# Reshaping a minibinder's interface with a universal stress protein

The starting design was an 83-residue helical minibinder, modelled against a universal stress protein from Dialister. Every structure and binding outcome described here was computed rather than measured.

Target sequence: MEIKKILVPVDGSDASKRAFKMAIDVAKVHGAKLVVTCIADVSEAAYPIMGVTLDKNGFINIKAKAERLLAALKEEIPIELDYEEIVETGVPGAAITEIVEQQGIDMVVIGNSGKGAVSSFVMGSVSQYVIHHVKCPVLVVK

Starting design: SEQEKEDAENQEFLESTFRQLRQLMAVLLDVKDAKKRKKLRQQISFKIEIIKKLGREHKFDEDTLKKAKALVKKGEKFLKENQ

Predicted starting complex, target first:
């Protein structure tokens, strides 16, 4: 199996940052393109207290926040590494699964947990969903 | 123009809401925890209402409106079938 495209989802958590660094190393070893994605999560977790309608302005703001996260991480990517960034609004597990299919991803590198995780040894709902639904190899980074 | 920017933003927001509704339905099928299922169902219901509201408040072409109506109907059926 030849690994030509590696997807690494990030959400600003420590676990996702460790996955990001590992994905860079794996991409360099394989000469693969690194695809970095941030899914602007619009689930109830983002707005649980308000019961609020996420209006157009809210949508624009959470998308902009995801864009800033990726812009900051871009500075850590080696200049010789081929890479691409994807920002989408959506539900992270399902969105990642769709990107894998749409972009022809050969491997996903994902953190064991995300933002709000209480323990690093408990697999988060996003990583669990991705492992269950994608057809390519998944490297879970603790 | 300002109107073209507004129309583009409205279209993007509606398309994003279509994606989110579809994705929420997919995730719900995987979830067994009753509290999480209830929250996901509320989010699905919420996205359906947003699509209806946007369709009433803004002008979209007939193909977009047809997609919106079809997805609303699918979402409402999904809620009936997936407690």
């Amino acid at each position: 199996m030849e690994i030509k495209k590696i997807l690494v989802p990030v959400d600003g958590s420590d676990a996702s940052k460790r996955a990001f660094k590992m994905a860079i190393d794996v991409a360099k070893v394989h000469g693969a393109k690194l695809v970095v994605t941030c899914i602007a999560d619009v689930s109830e977790a983002a707005y649980p207290i308000m019961g609020v309608t996420l209006d157009k302005n809210g949508f624009i703001n959470i998308k902009a926040k995801a864009e800033r996260l990726l812009a900051a991480l871009k500075e850590e990517i080696p200049i010789e590494l081929d890479y691409e960034e994807i920002v989408e609004t959506g539900v992270p597990g399902a969105a990642i699964t769709e990107i894998v299919e749409q972009q022809g991803i050969d491997m996903v590198v994902i953190g064991n947990s995300g933002k709000g995780a209480v323990s690093s040894f408990v697999m988060g709902s996003v990583s669990q969903y991705v492992i269950h639904h994608v057809k390519c190899p998944v490297l879970v980074v603790k | 123009s300002e109107q073209e920017k507004e129309d583009a933003e409205n279209q993007e927001f509606l398309e994003s809401t279509f994606r989110q509704l579809r994705q929420l339905m997919a995730v719900l099928l995987d979830v067994k925890d009753a509290k999480k299922r209830k929250k996901l169902r509320q989010q699905i219901s919420f996205k359906i209402e947003i699509i209806k509201k946007l369709g009433r408040e803004h002008k979209f072409d007939e193909d977009t409106l047809k997609k919106a109506k079809a997805l609303v109907k699918k979402g409402e059926k999904f809620l009936k079938e997936n407690q």

The binder's first helix made most of the contacts. Near its beginning, E6, E9, N10, E12 and F13 met a target helix bearing K56, F59 and K63. Its middle crossed the target strand from T89 to V91 and the neighbouring A94, A95 and E98, while its far end reached the target's Y129 and H133. From the binder's second helix, F46 rested against the target's V52 and T53.

Each mutant was compared with the working design, meaning the best one up to that point.

## 1. Q to I at position 23

Binder Q23, in the first helix, lay against target V91, A94, A95 and E98, hydrogen bonding to E98 and the V91 backbone. Changing it to isoleucine was predicted to be harmful. The mutant could not be placed reliably on the target, perhaps because a branched hydrocarbon cannot supply those hydrogen bonds.

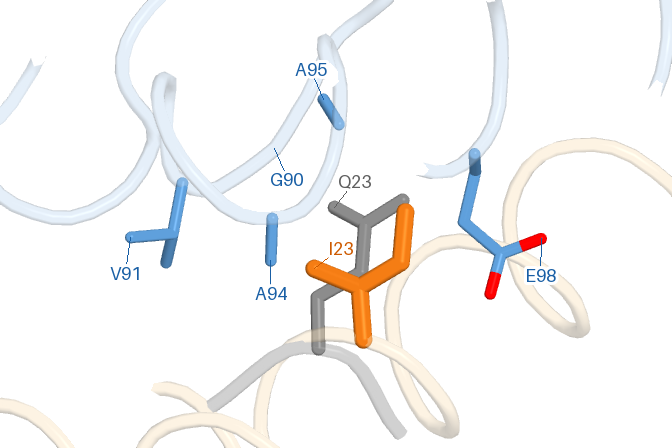
Q to I at position 23, with the old side chain gray, the new one orange, and target G90, V91, A94, A95 and E98 blue. Only one of the repeated predictions is pictured each time, with dashes for its possible hydrogen bonds; some don't hold up in repeat predictions, and the text doesn't count them.

## 2. Q to Y at position 23

Tyrosine replaced the same glutamine between target V91 and E98. The modelled interface deteriorated, and the binder's placement became uncertain. Tyrosine can hydrogen bond, but its large ring probably could not present that group where the amide had been.

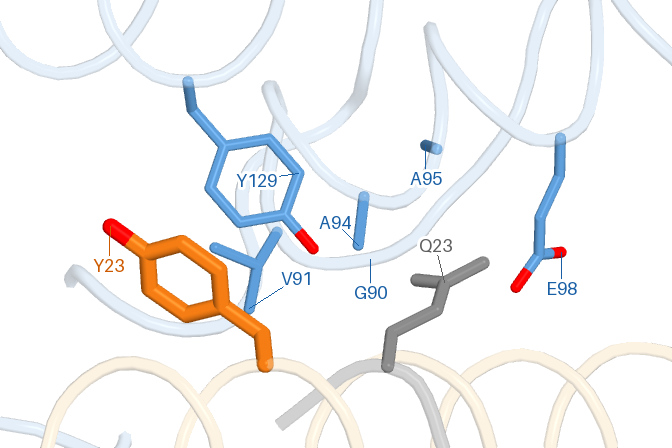
Q to Y at position 23, near target V91, A94, A95, E98 and Y129.

## 3. F to M at position 13 and S to L at position 16

Binder F13 leaned on target D55, K56 and F59, while S16 touched F59 and hydrogen bonded to target T89. Together, the changes were predicted to be harmful, leaving no dependable arrangement to inspect. Losing the aromatic ring or crowding position 16 might have been responsible, but their effects could not be separated.

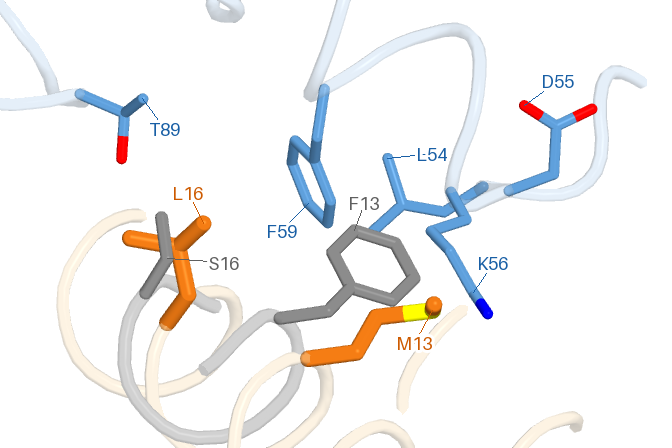
F to M at position 13 and S to L at position 16, with target L54, D55, K56, F59 and T89.

## 4. Q to H at position 23

Here a polar ring replaced the binder amide linking target V91 and E98. Histidine made the modelled interface deteriorate, and its contacts could not be established. Polarity alone seemed insufficient without glutamine's shape and flexibility.

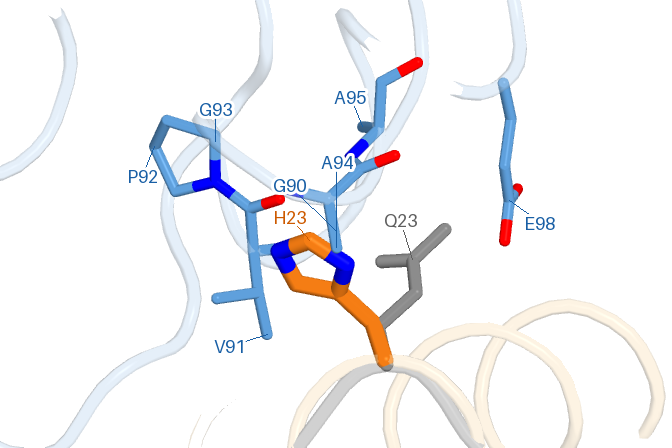
Q to H at position 23, overlaid on the earlier design's pose beside target V91, A94, A95 and E98.

## 5. S to D at position 45

S45, in the binder's second helix, had no consistent contact with the target. Aspartate was predicted to be harmless but offered no advantage, so it was not kept. It too found no steady partner, which may explain the tolerance. Elsewhere, binder Q43 gained a hydrogen bond to the backbone of target S43.

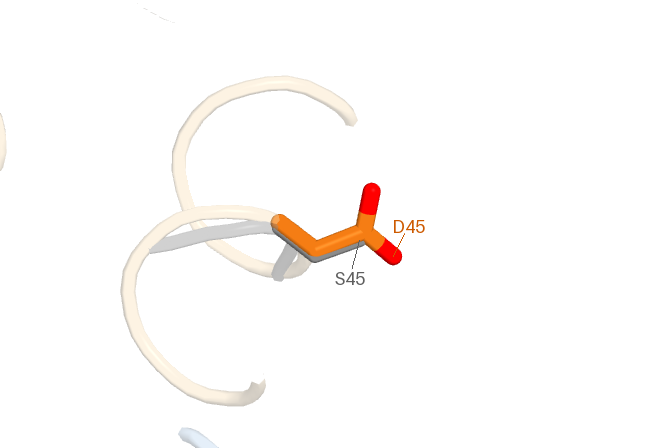
S to D at position 45, with no target residue near enough to draw.

## 6. I to L at position 50

Further along the second helix, binder I50 only grazed L54 in a target loop. With leucine the modelled interface improved, and this mutant became the working design. L50 lightly brushed target T53 and L54. Its different branching may have suited the loop or the binder's own helix, though such faint contacts did not really explain the gain.

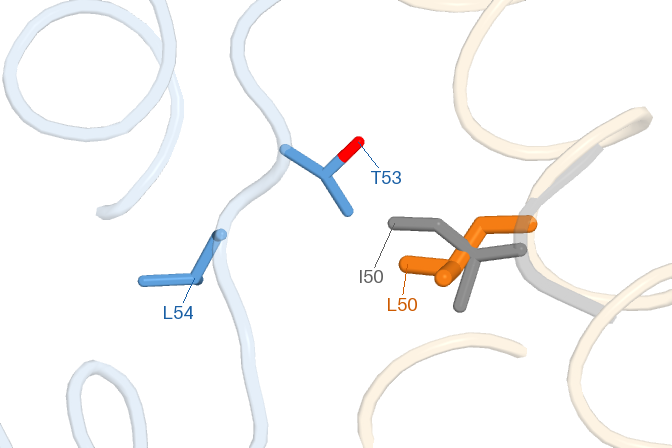
I to L at position 50, beside target T53 and L54.

## 7. E to Q at position 12 and Q to R at position 43

Binder E12 lay against target F59 and formed a salt bridge with K63. Binder Q43 touched target S43 and hydrogen bonded to its backbone. The pair of changes was predicted to be harmful, and the complex could not be modelled with confidence. Neutralizing E12 would remove its salt bridge, and arginine would add bulk and charge, so either could have contributed.

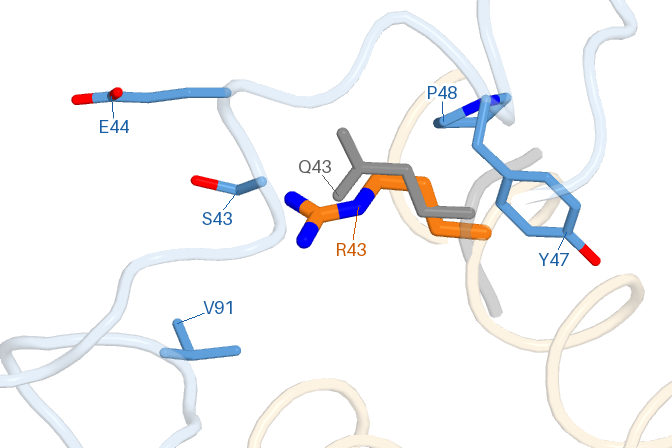
Q to R at position 43, with target S43, E44, Y47, P48 and V91.

## 8. Q to N at position 23

Asparagine kept the amide that binder Q23 offered to target V91 and E98, on a side chain one carbon shorter. The modelled interface deteriorated sharply, with no trustworthy placement. Reach apparently mattered as well as chemistry: the shorter side chain may have been unable to span its partners.

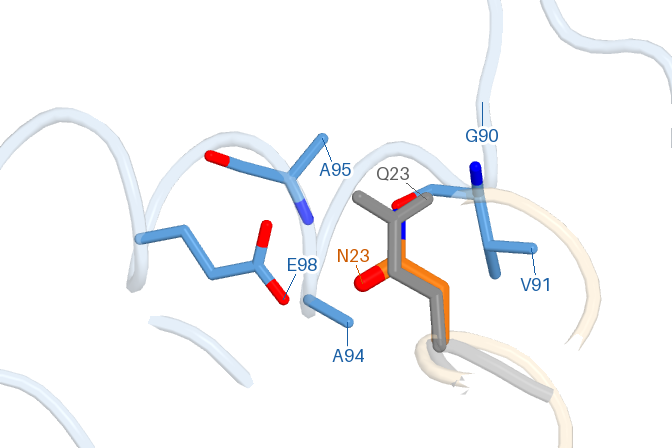
Q to N at position 23, overlaid on the earlier design's pose near target V91, A94, A95 and E98.

## 9. E to D at position 12

This change shortened the acidic binder residue that met target F59 and K63. The modelled interface held about level, and the working design retained glutamate. D12 preserved both the F59 contact and the K63 salt bridge, plausibly because a flexible lysine can follow a displaced negative charge.

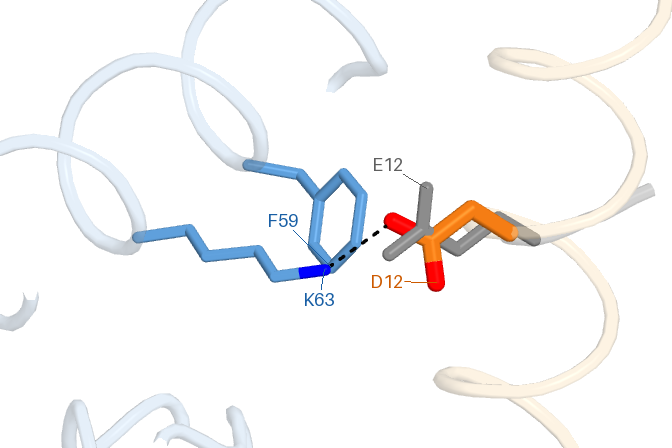
E to D at position 12, with target F59 and K63.

## 10. Q to L at position 20

Binder Q20, midway along the first helix, rested against target V42 without hydrogen bonding to the target. Leucine was predicted to be helpful and was carried forward. It contacted V42 and G90, suggesting that a nonpolar side chain suited this patch better than an amide. The gain came although binder S16 lost its hydrogen bond to target T89, and binder D30 and Q43 lost close contact with target Y129 and S43, respectively.

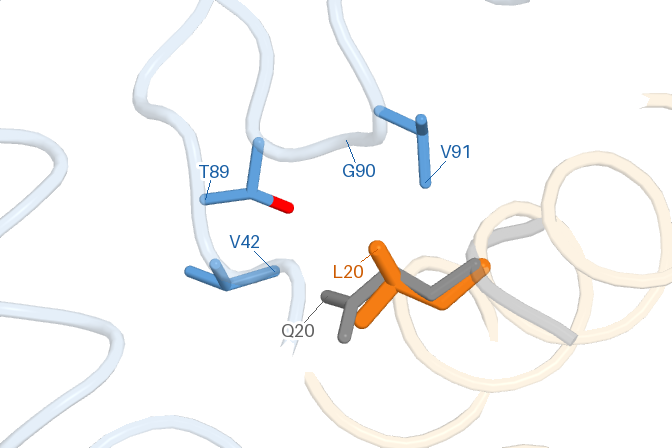
Q to L at position 20, among target V42, T89, G90 and V91.

## 11. R to H at position 19 and R to N at position 22

In the working design, R19 skimmed target E88 and T89, and R22 formed a salt bridge with target E98. Replacing both was predicted to be very harmful. H19 only brushed E98 and N22 had no lasting partner, although binder S16 regained its bond to T89. Removing positive charge beside an acidic surface was a likely cause, with each change's share unknown.

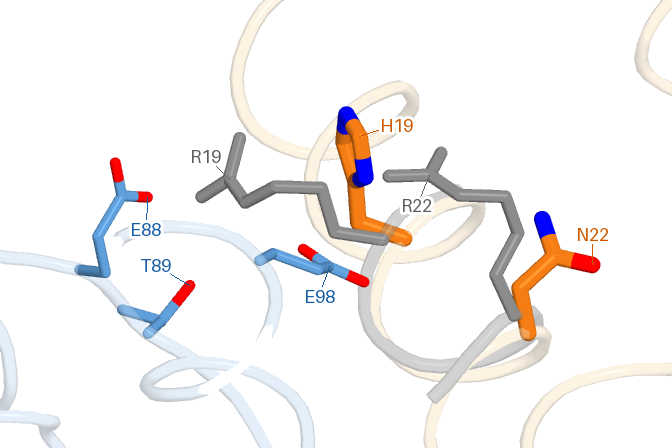
R to H at position 19 and R to N at position 22, with target E88, T89 and E98.

## 12. N to W at position 10 and Q to A at position 23

Binder N10 hydrogen bonded to target K56, and Q23 to target V91 and E98. With tryptophan and alanine in their places, the modelled interface deteriorated greatly and the binding geometry was unresolved. Alanine cannot reproduce glutamine's side-chain bonds, though the bulky tryptophan might also have interfered.

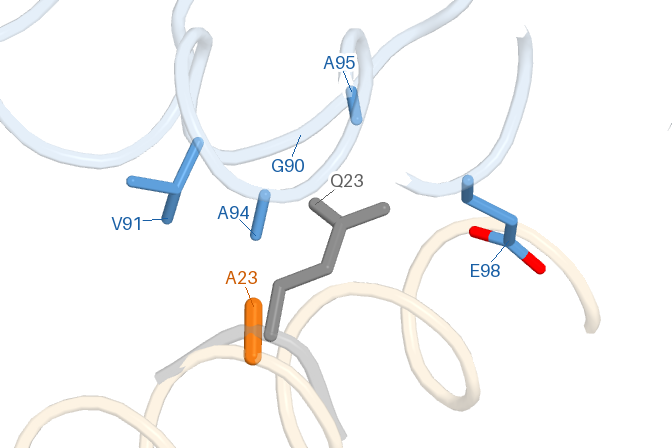
Q to A at position 23, near target G90, V91, A94, A95 and E98.

## 13. S to G at position 16 and K to T at position 47

Binder S16 sat against target F59, while K47, in the second helix, made no regular target contact. The modelled interface improved greatly, and both changes entered the working design.

G16 lay just within reach of target F59 and T89, and T47 grazed target A46. Around them, binder F13 gained contact with target L54, R19 hydrogen bonded to the T89 backbone, and L20 exchanged target G90 for S43. Glycine usually destabilizes helices, but here it may have let its neighbours settle closer. Neither change was tested alone, so the credit belonged to the pair.

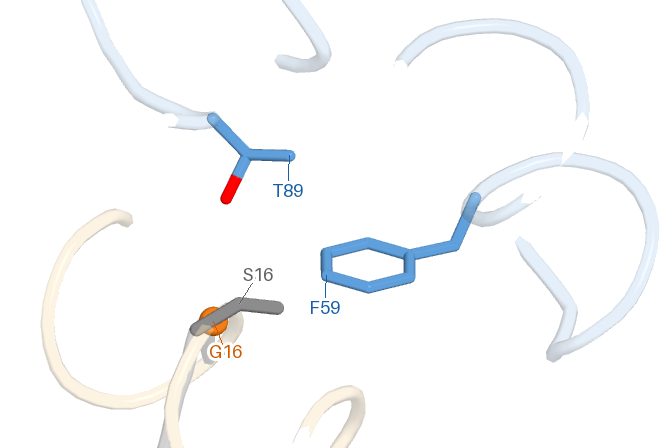
S to G at position 16, with target F59 and T89.

## 14. Q to K at position 23

Binder Q23 still bridged the target's V91 backbone and E98 when it was changed to lysine. This was predicted to be very harmful, and no reliable complex emerged. Although lysine could in principle pair with E98, it probably could not match the amide's hydrogen-bonding geometry.

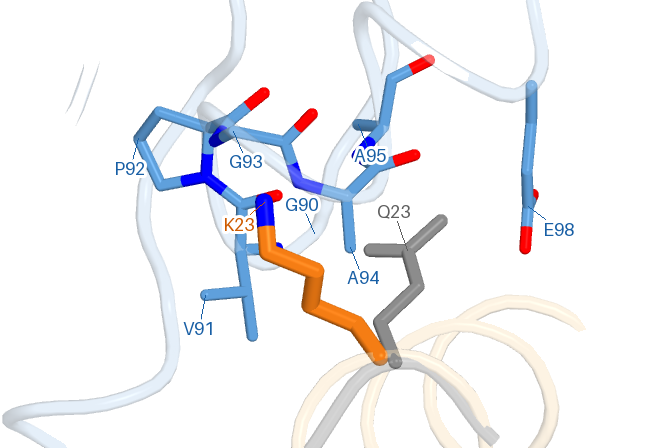
Q to K at position 23, overlaid on the earlier design's pose with target V91, A94, A95 and E98.

## 15. L to G at position 20

Glycine removed the binder side chain that nestled against target V42 and S43. The modelled interface deteriorated severely. G20 made only glancing contact with target V91, and the second helix lost interactions too: binder K39 with target E44, F46 with A46, and L50 with L54. Leucine's bulk seemed to help seat both helices.

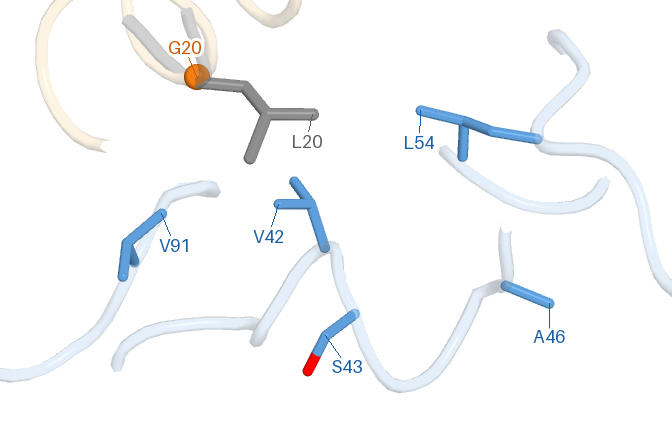
L to G at position 20, with target V42, S43, A46, L54 and V91.

## 16. Q to E at position 43

Binder Q43 hydrogen bonded to the target's S43 backbone and lay against Y47. Glutamate was predicted to be harmful. It kept the Y47 contact but lost the bond, probably because a carboxylate cannot donate a hydrogen to a backbone carbonyl. Binder F46 and T47 gained contacts with Y47, but K39 lost its salt bridge to target E44, and L20 and F46 parted from target S43 and A46, respectively.

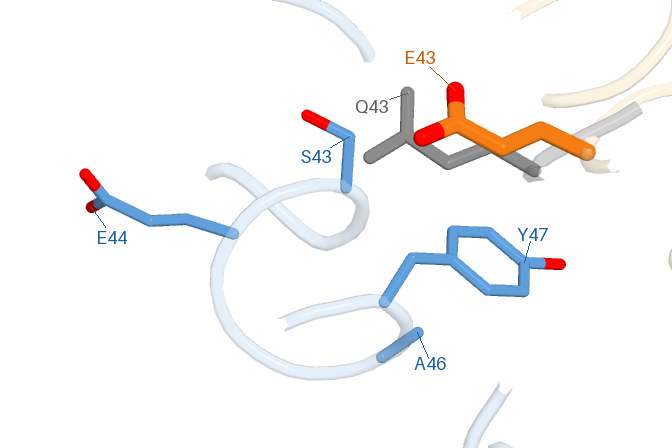
Q to E at position 43, beside target S43, E44, A46 and Y47.

## 17. Q to K at position 42

Binder Q42 both touched and hydrogen bonded to Y47 in the target loop. Lysine was predicted to be harmless, with no clear benefit, and was not adopted. K42 stayed against the ring without the hydrogen bond, and binder F46 lost contact with target T53. That bond therefore appeared dispensable.

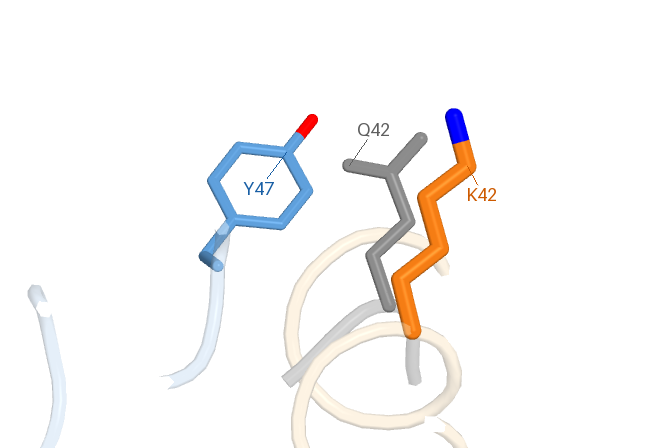
Q to K at position 42, next to target Y47.

## The resulting design and what the target wants

The best design overall was mutant 13, which combined S to G at position 16, Q to L at position 20, K to T at position 47 and I to L at position 50. Its interface was confidently modelled and predicted to be far better than the starting one.

Final design: SEQEKEDAENQEFLEGTFRLLRQLMAVLLDVKDAKKRKKLRQQISFTIELIKKLGREHKFDEDTLKKAKALVKKGEKFLKENQ

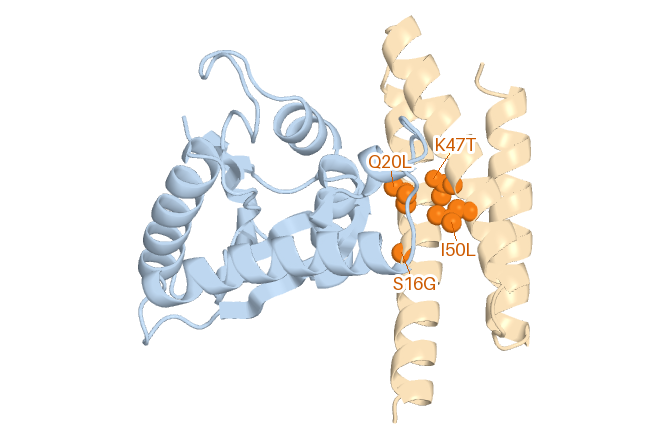
The whole final complex, with the target pale blue, the binder pale orange, and side chains that differ from the start as orange spheres.

The predictions most consistently favored glutamine at binder position 23, reaching the target's V91 backbone and E98. They also favored leucine at position 20 against target V42, and keeping the arginine pair at 19 and 22 near target T89 and E98. Glycine at 16 and threonine at 47 were favored together. Toward the start of that helix, the preferred design kept F13 against target F59 and acidic residues facing target K56 and K63, with either E or D serving at position 12.

On the second helix, the predictions favored leucine at 50 near target L54 and glutamine at 43 for the S43 backbone, with F46 lying along the target loop. Positions 42 and 45 tolerated the changes tried. The models argued against replacing Q23 even with a similar residue, emptying position 20, removing both arginines, putting an acid at 43, or combining methionine at 13 with leucine at 16.